Interviewer: The target is a Bradyrhizobium protein annotated as "Signal peptide".

Target sequence: MAACGMTLLVAGGAIAAPKGQSPAKDRHFMTEAIEGDLSEVNMGKLAQQKGQSDQVKQFGQALQQDHGEHLQKAQQLASQNGMPVPSEPNKKQLAIYNKLEGLSGDRFDRAFAQAMVRDHQGDIKKYQKEAAAGSPLSDFAQQTLPTLQKHLEMAKSLSK

Starting binder: SEEERYRDAPNLSPFRIQFRLDNALLLMNSAAQFMRTQPRFRRRFARLFRELARRFRLTFRYGGRNLTRRQQRRYRRQFRQALRAYRRALRQ

Co-folded model of the target and the binder:
Amino acid sequence: MAACGMTLLVAGGAIAAPKGQSPAKDRHFMTEAIEGDLSEVNMGKLAQQKGQSDQVKQFGQALQQDHGEHLQKAQQLASQNGMPVPSEPNKKQLAIYNKLEGLSGDRFDRAFAQAMVRDHQGDIKKYQKEAAAGSPLSDFAQQTLPTLQKHLEMAKSLSK
Amino acid sequence: SEEERYRDAPNLSPFRIQFRLDNALLLMNSAAQFMRTQPRFRRRFARLFRELARRFRLTFRYGGRNLTRRQQRRYRRQFRQALRAYRRALRQ
Repeated sequence: MAACGMTLLVAGGAIAAPKGQSPAKDRHFMTEAIEGDLSEVNMGKLAQQKGQSDQVKQFGQALQQDHGEHLQKAQQLASQNGMPVPSEPNKKQLAIYNKLEGLSGDRFDRAFAQAMVRDHQGDIKKYQKEAAAGSPLSDFAQQTLPTLQKHLEMAKSLSK
Repeated sequence: SEEERYRDAPNLSPFRIQFRLDNALLLMNSAAQFMRTQPRFRRRFARLFRELARRFRLTFRYGGRNLTRRQQRRYRRQFRQALRAYRRALRQ
């Protein structure tokens, strides 16, 4: 890789970097945000196909729609800021998908809801941190939190 | 290498292959649209499109035969449509 091109993008962010956050951490946040959206779109499709209850299927539809829309915003912002756009979920997310794909019936519904609770709790923490960072991504992160909180409540209602 | 990361596709379920192809197409189509609607960043979206197209081609090359013939034809059609959108955006 030509270090100059990527260094210029990072340096631009670093020179104007808000208090308490570095351009490298912003790139990492955006990478994880896009990986998460790709994962949740896939998870949403899986739940629509394999969910036992109508409620799990409806939650899957909401995940696919909301994270698909969010993915478009994330991709746009990442490219505008010269940040990478991954095209696959991370290894942990793929492992969770593989586990859920192997389940059916009530076992699928319970495991899916529990996975979505843990995933969204983790995402909310990451988004809260970035929202408070005063970075070029802070407004994007702040605007995302209501949707993540909605999804967390839906997942909790299904996991009991 | 990046190509080696895609050589495992024949061992993946058809669902995994479809999701990789769907993800690449989704991002490709958005990038082509952003080339048109955000000309200040056109070169960055064009570079992203080409990277995603390469990822699509590798996934399809190594995993496409695990899909039905109907699915293969659908993905080829969708990929060609994304390429047309990209070429149109380049001429803007």

Designer: All the structures and outcomes here are computed predictions, and none is a measurement.

Interviewer: The first mutant is Y6F, in the binder's first helix, where Y6 hydrogen-bonds to target E88. Before I order it, does it hurt binding?

Designer: No, it's predicted to be essentially neutral. Without the hydroxyl, F6 has no lasting contact with the target, so that bond probably contributes little. The starting design remains the current lead.

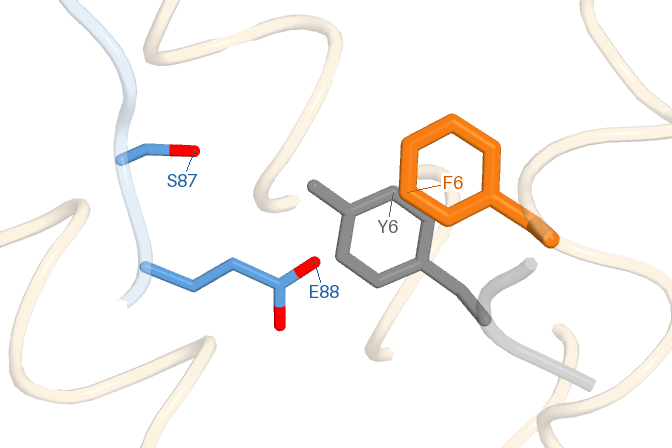
Y6F near target S87 and E88, with the old side chain gray, the new one orange and target residues blue. The close-ups each come from a single predicted structure, whose polar contacts are dashed; some don't hold up in repeat predictions, and the text doesn't count them.

Interviewer: Binder Q18, in the second helix, has no regular partner on the target. With Q18A, is binding tightened or loosened?

Designer: Seemingly neither, in the prediction. Alanine makes no lasting contact either, so trimming this side chain apparently costs the interface nothing. We keep Q18.

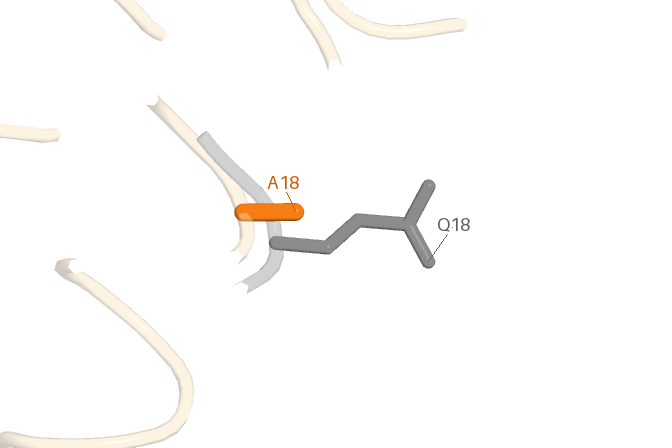
Q18A, with no target residue near enough to draw.

Interviewer: Binder F34, in the second helix, rests against target Q76, and F41, in the following loop, against target Q80. Briefly: F34M plus F41Y, and binding?

Designer: The pair is predicted to impair it, so we drop both. Each new side chain keeps the old partner, and binder S30 even gains a hydrogen bond to target Q75. The contacts don't explain the decline, and I can't assign it to either swap.

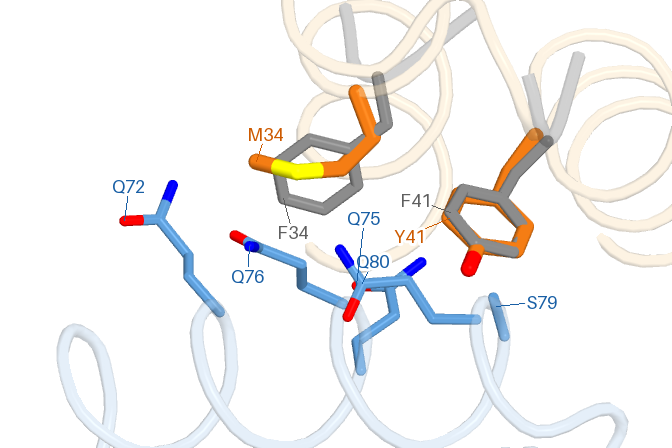
F34M and F41Y with target Q72, Q75, Q76, S79 and Q80.

Interviewer: Next, F41R with R55E. Binder F41 lies against target Q80, while R55, in the third helix, hydrogen-bonds to target S87 and the backbone of V85. Is the binder improved?

Designer: It appears not; predicted binding worsens sharply, and the mutant has no reliable placement on the target. Glutamate cannot donate hydrogen bonds as arginine does, and position 41 loses its ring. Either could be responsible, and neither swap stays.

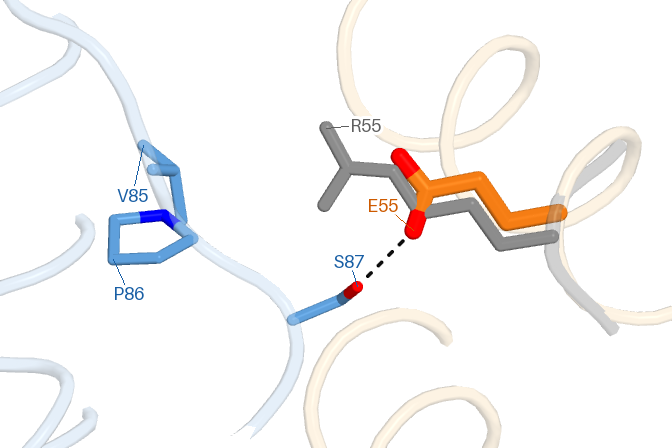
R55E with target V85, P86 and S87.

Interviewer: In the binder's third helix, R44 hydrogen-bonds to the backbone of target Q80, and L48 nestles against target Q75 and V85. Would R44H with L48F hurt binding?

Designer: Yes, predicted binding suffers badly, and it becomes unclear how the binder would sit. Histidine may be too short to reach that backbone, or phenylalanine too bulky for the leucine's space. The current lead stands.

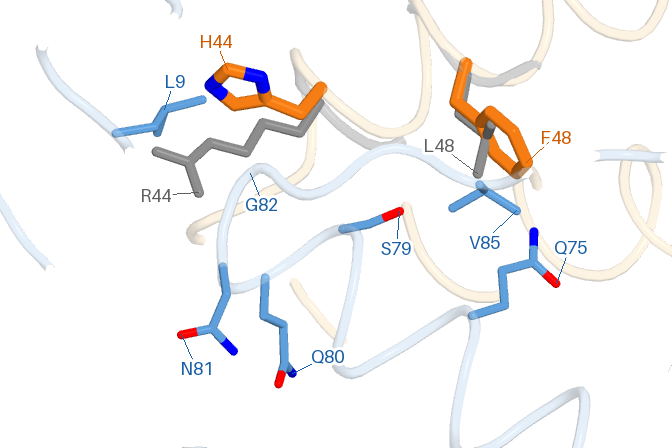
R44H and L48F laid onto the earlier design's pose, near target Q75, S79, Q80 and V85.

Interviewer: In the second helix, binder F19 touches target N42 and Y97, and F34 touches target Q76. Do F19Y and F34L together tighten or loosen binding?

Designer: They loosen it, by the look of the prediction. Yet Y19 adds target P89 and L94, and L34 adds Q72 and Q75. Binder S30 and Q33 gain hydrogen bonds, while L27 stops resting on target Q75. The contacts offer no clear cause, and touching more residues need not mean a better fit. We keep neither swap.

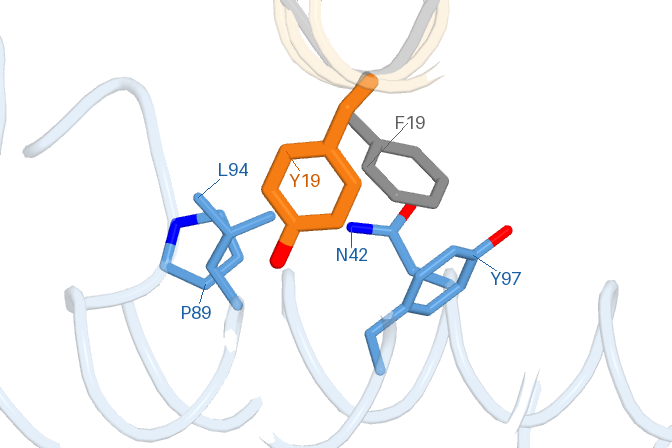
F19Y with target N42, P89, L94 and Y97, the old binder laid onto the new pose.

Interviewer: Now F41W alone, at the binder loop position that leans on target Q80. Its effect on binding?

Designer: It's predicted to improve it, and this mutant becomes the current lead. W41 still lies against Q80, and elsewhere binder R16 picks up target L94. The indole may suit the flat glutamine amide better, though the unchanged partner leaves that a guess.

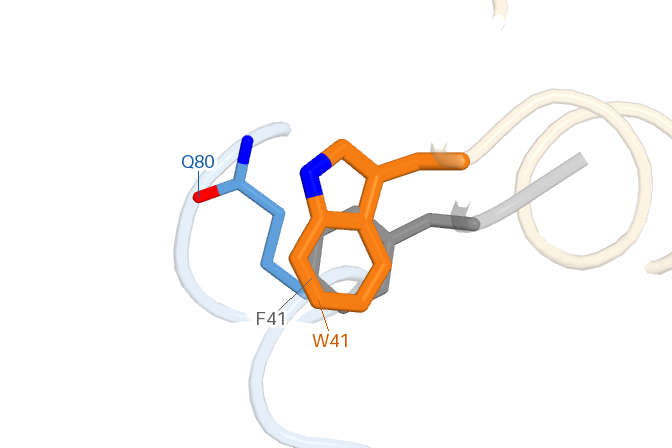
F41W beside target Q80.

Interviewer: Binder N23, in the second helix, touches target L38 and hydrogen-bonds to the backbone of S87. Binder F45, in the third, covers target Q76 and S79. Is the current lead improved by N23K with F45Q?

Designer: It appears not; computed binding is far worse, with no trustworthy arrangement of the complex. A long, charged lysine may not fit where asparagine does, and glutamine gives up a hydrophobic surface. I can't separate the effects, and both swaps go.

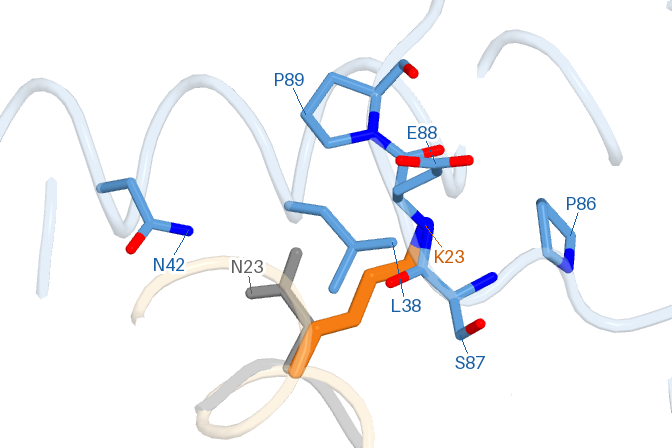
N23K laid onto the earlier design's pose, near target L38, N42, S87 and E88.

Interviewer: In the current lead, binder F19 spreads across target N42, P89, L94 and Y97. Before F19N goes on the order sheet, does it hurt binding?

Designer: No, it's actually predicted to help, and it joins the current lead. N19 stays against N42 and hydrogen-bonds to target K45 and Y97. Binder S13 bonds to target E101 and F15 reaches Q49, while R16 trades target L94 for Y97 and N23 loses its bond to S87. I infer that this polar patch prefers a compact hydrogen-bonding group to a large ring, even one with a hydroxyl.

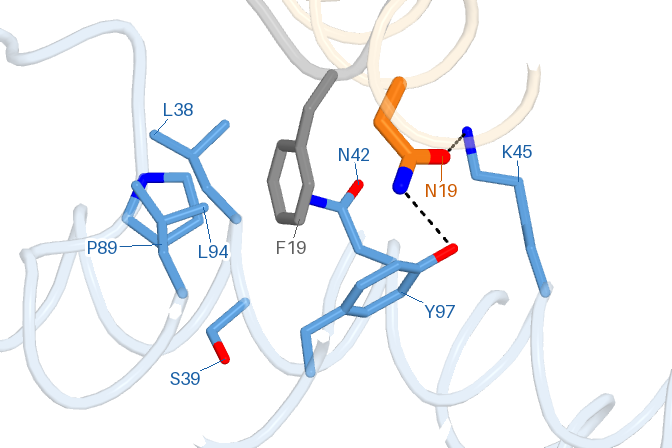
F19N with target N42, K45, P89, L94 and Y97.

Interviewer: A helical turn along, binder D22 forms a salt bridge with target K45. With D22Y, is binding tightened or loosened?

Designer: Greatly loosened, going by the prediction, and the binder no longer has a convincing position. Tyrosine removes the charge that pairs with K45 and adds bulk, and both may matter. Since this is a lone swap, the case for keeping D22 is direct.

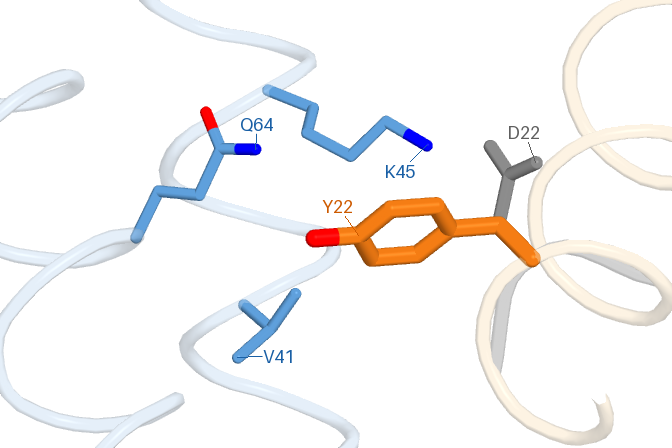
D22Y with target V41, K45 and Q64.

Interviewer: Binder Y6 now only grazes target S87. Binder L27, in the second helix, sits among target L71, Q75, V85 and S87, and its backbone hydrogen-bonds to Q75. Briefly: Y6E plus L27N?

Designer: That's predicted to impair binding severely, leaving no dependable model of the complex. I suspect the polar asparagine in a largely hydrophobic site, since Y6 hardly participates. But E6 could also repel target E88, so the blame is unsettled. Both are discarded.

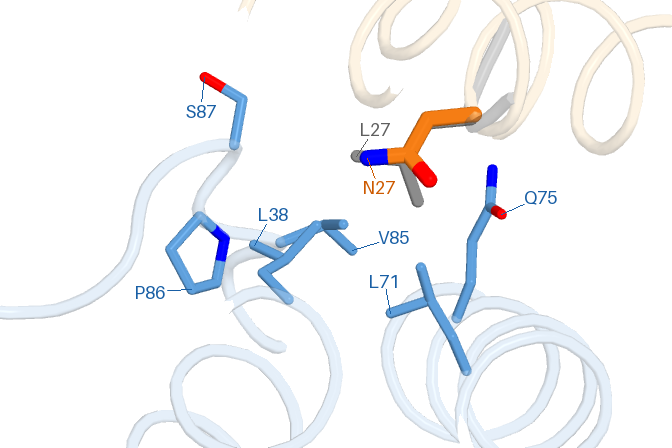
L27N laid onto the earlier design's pose, among target L38, L71, Q75, V85 and S87.

Interviewer: Binder S13, in the loop before the second helix, hydrogen-bonds to target E101, and R44 to the backbone of target S79 and Q80. Do S13H and R44Q improve the binder?

Designer: It appears not; predicted binding falls a long way. H13 merely brushes E101, and Q44 only skims S79. Binder F15 shifts from target Q49 to N98, and R16 leaves Y97 and N98 for a salt bridge with E88. Losing hydrogen bonds at both ends of the interface is the likely cost, in unknown shares. We keep S13 and R44.

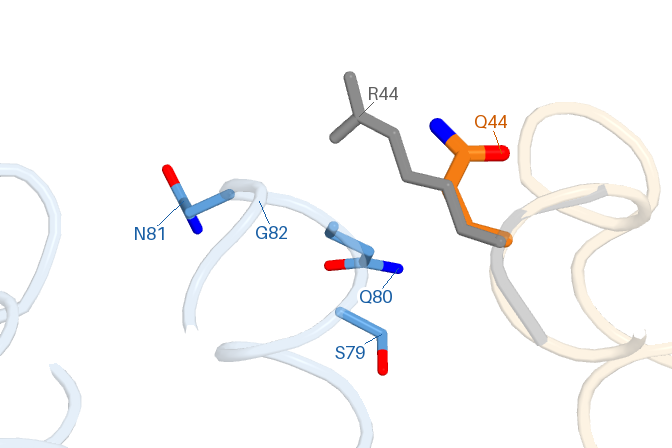
R44Q with target S79, Q80, N81 and G82.

Interviewer: Binder S30, in the second helix, hydrogen-bonds to target Q72, and F45 rests on target Q76 and S79. If I order S30N with F45L, does binding suffer?

Designer: No, the prediction is that it benefits, so both enter the current lead. N30 lies against Q72 and Q75 and hydrogen-bonds to Q75, while L45 retains only S79. Binder Q33 bonds to target Q72, L27 gains L38 and F34 gains Q75, though R20, N23 and L48 each give up some contact. Asparagine's longer amide may suit the glutamines, with leucine keeping position 45 hydrophobic, but neither swap can claim the credit alone.

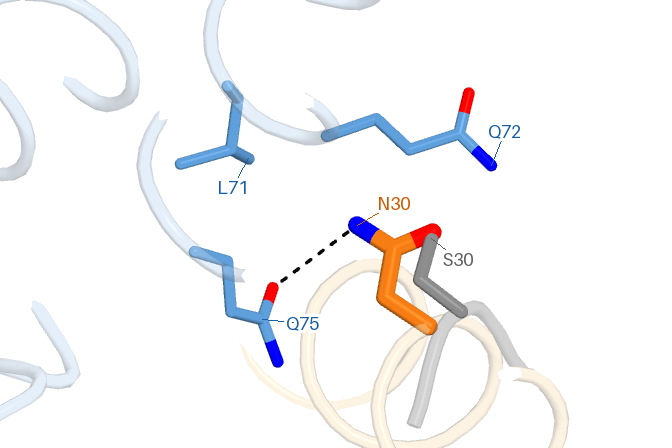
S30N with target L71, Q72 and Q75.

Interviewer: Binder F15, early in the second helix, contacts target L46, Q49, K50 and E101. Does F15S tighten or loosen binding?

Designer: Seemingly neither, as modelled. Serine gives up the ring's packing but hydrogen-bonds to target Y97 and E101, which may compensate. The current lead keeps F15.

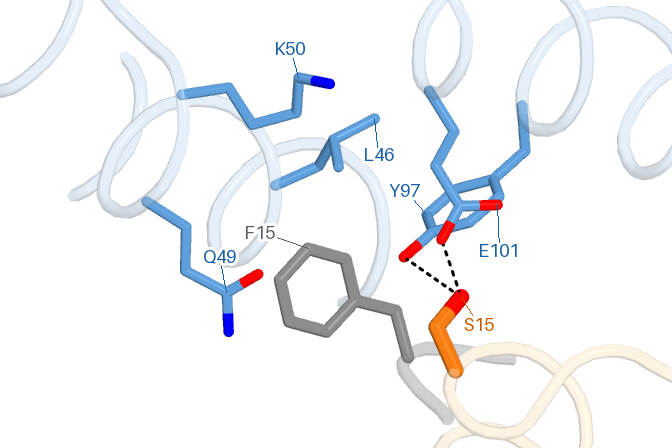
F15S with target L46, Q49, K50, Y97 and E101.

Interviewer: Binder I17, in the same helix, makes no sustained contact with the target. Briefly: I17V and binding?

Designer: No predicted effect. Valine stays clear of the target too, though binder N19 now also leans on target Y97. Shortening a side chain outside the interface probably matters little, and I17 stays.

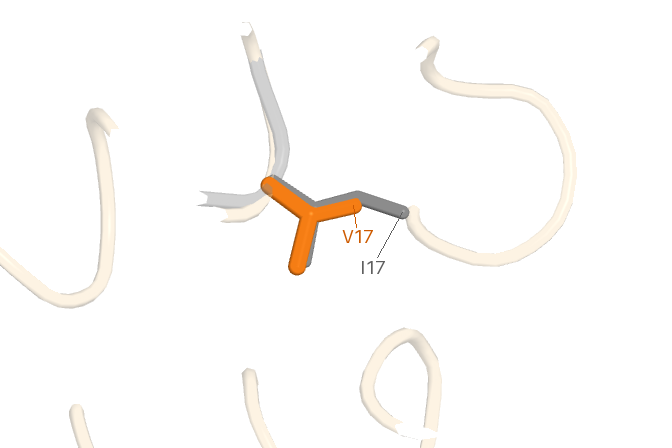
I17V, with no target residue close enough to show.

Interviewer: Binder W41 lies against target Q80. Is the binder improved by W41H?

Designer: It appears not; predicted binding hardly changes, so W41 stays. H41 touches target S79 as well as Q80, while binder R20 loses its salt bridge to E88 and Q38 loses contact with Q76. The smaller ring does about as well, so size probably isn't what favors tryptophan. Their shared ring NH might matter, though no hydrogen bond from it appears.

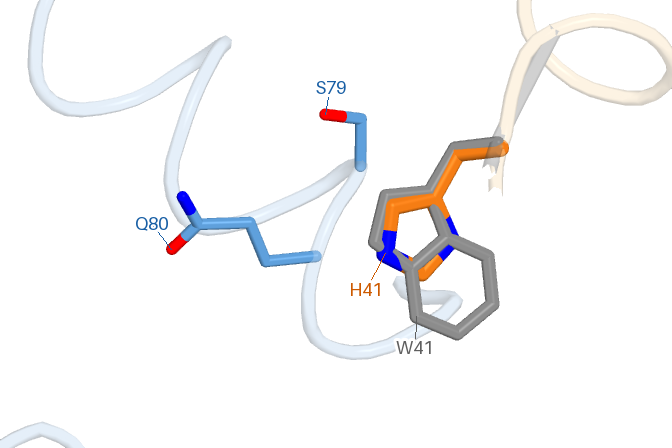
W41H beside target S79 and Q80.

Interviewer: Binder Y6 has no persistent target contact in the current lead. Before I order Y6I, does it hurt binding?

Designer: No, it's expected to be essentially neutral. Isoleucine finds no partner either, which fits the Y6F result in suggesting a peripheral position. We leave Y6 in place.

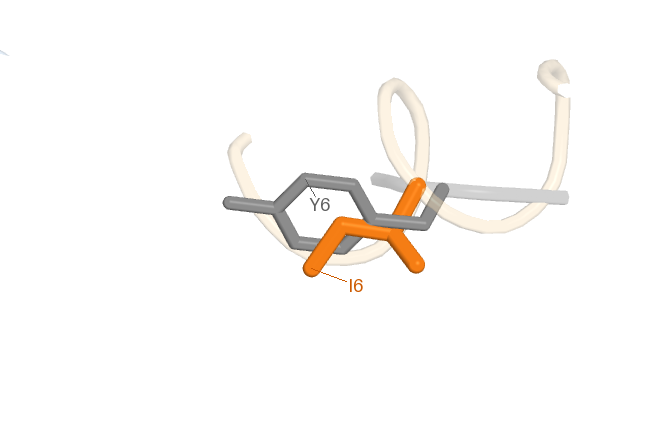
Y6I, with no target residue within drawing range.

Interviewer: Binder P10, in the first helix, also lacks a steady target partner. With P10A, is binding tightened or loosened?

Designer: Neither, by the look of the prediction. A10 stays off the target, although binder N19 settles against target Y97 and N23 hydrogen-bonds to N42. The proline's rigidity seems unimportant for binding, and the current lead is unchanged.

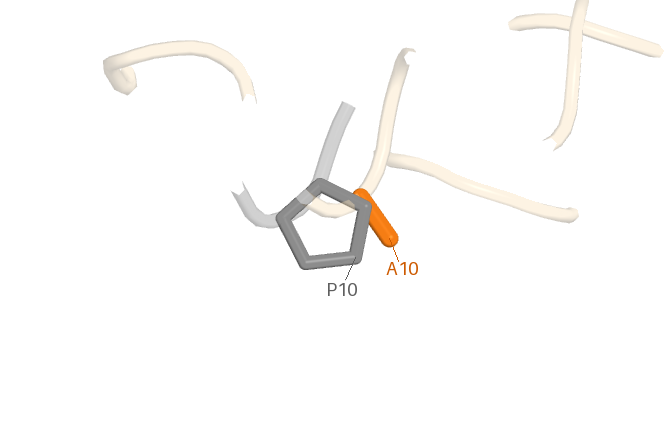
P10A, with no target residue near enough to appear.

Interviewer: Which design comes out best overall?

Designer: The one carrying F19N, S30N, F41W and F45L. Its predicted binding is far better than the starting design's, and its interface is modelled with confidence.

Final binder: SEEERYRDAPNLSPFRIQNRLDNALLLMNNAAQFMRTQPRWRRRLARLFRELARRFRLTFRYGGRNLTRRQQRRYRRQFRQALRAYRRALRQ

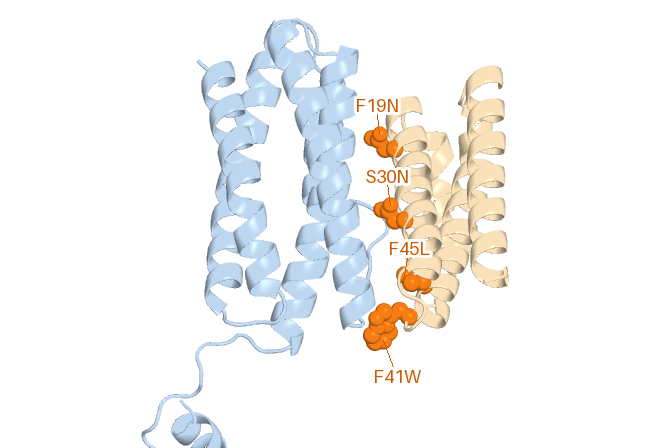
The final complex, with the target pale blue, the binder pale orange and side chains that differ from the start as orange spheres.

Interviewer: What does this target want from a binder?

Designer: The predictions favor a hydrophobic center surrounded by well-matched polar groups. Along the binder's second helix, that means an acidic D22 facing target K45, a compact amide at 19 for target K45 and Y97, and leucine at 27 against target L38 and L71. Binder N30 and F34 meet the target's glutamine-rich stretch, with N30 favored in combination with L45. Position 41 does well with tryptophan or histidine against target Q80.

They also favor keeping binder S13 for target E101, N23 and L48 for target L38 and V85, and the long hydrogen-bond donors R44 and R55 for the target's S79 backbone and S87. The evidence for these, as for L27 and F34, comes from paired swaps and is less certain. Binder positions 6, 10, 15, 17 and 18 tolerate the single swaps tried.

The predictions argue against a large ring at 19 or 22 and, more tentatively, against polar side chains at 27 or 45, extra bulk at 48, and shortening or reversing the charge of those arginines.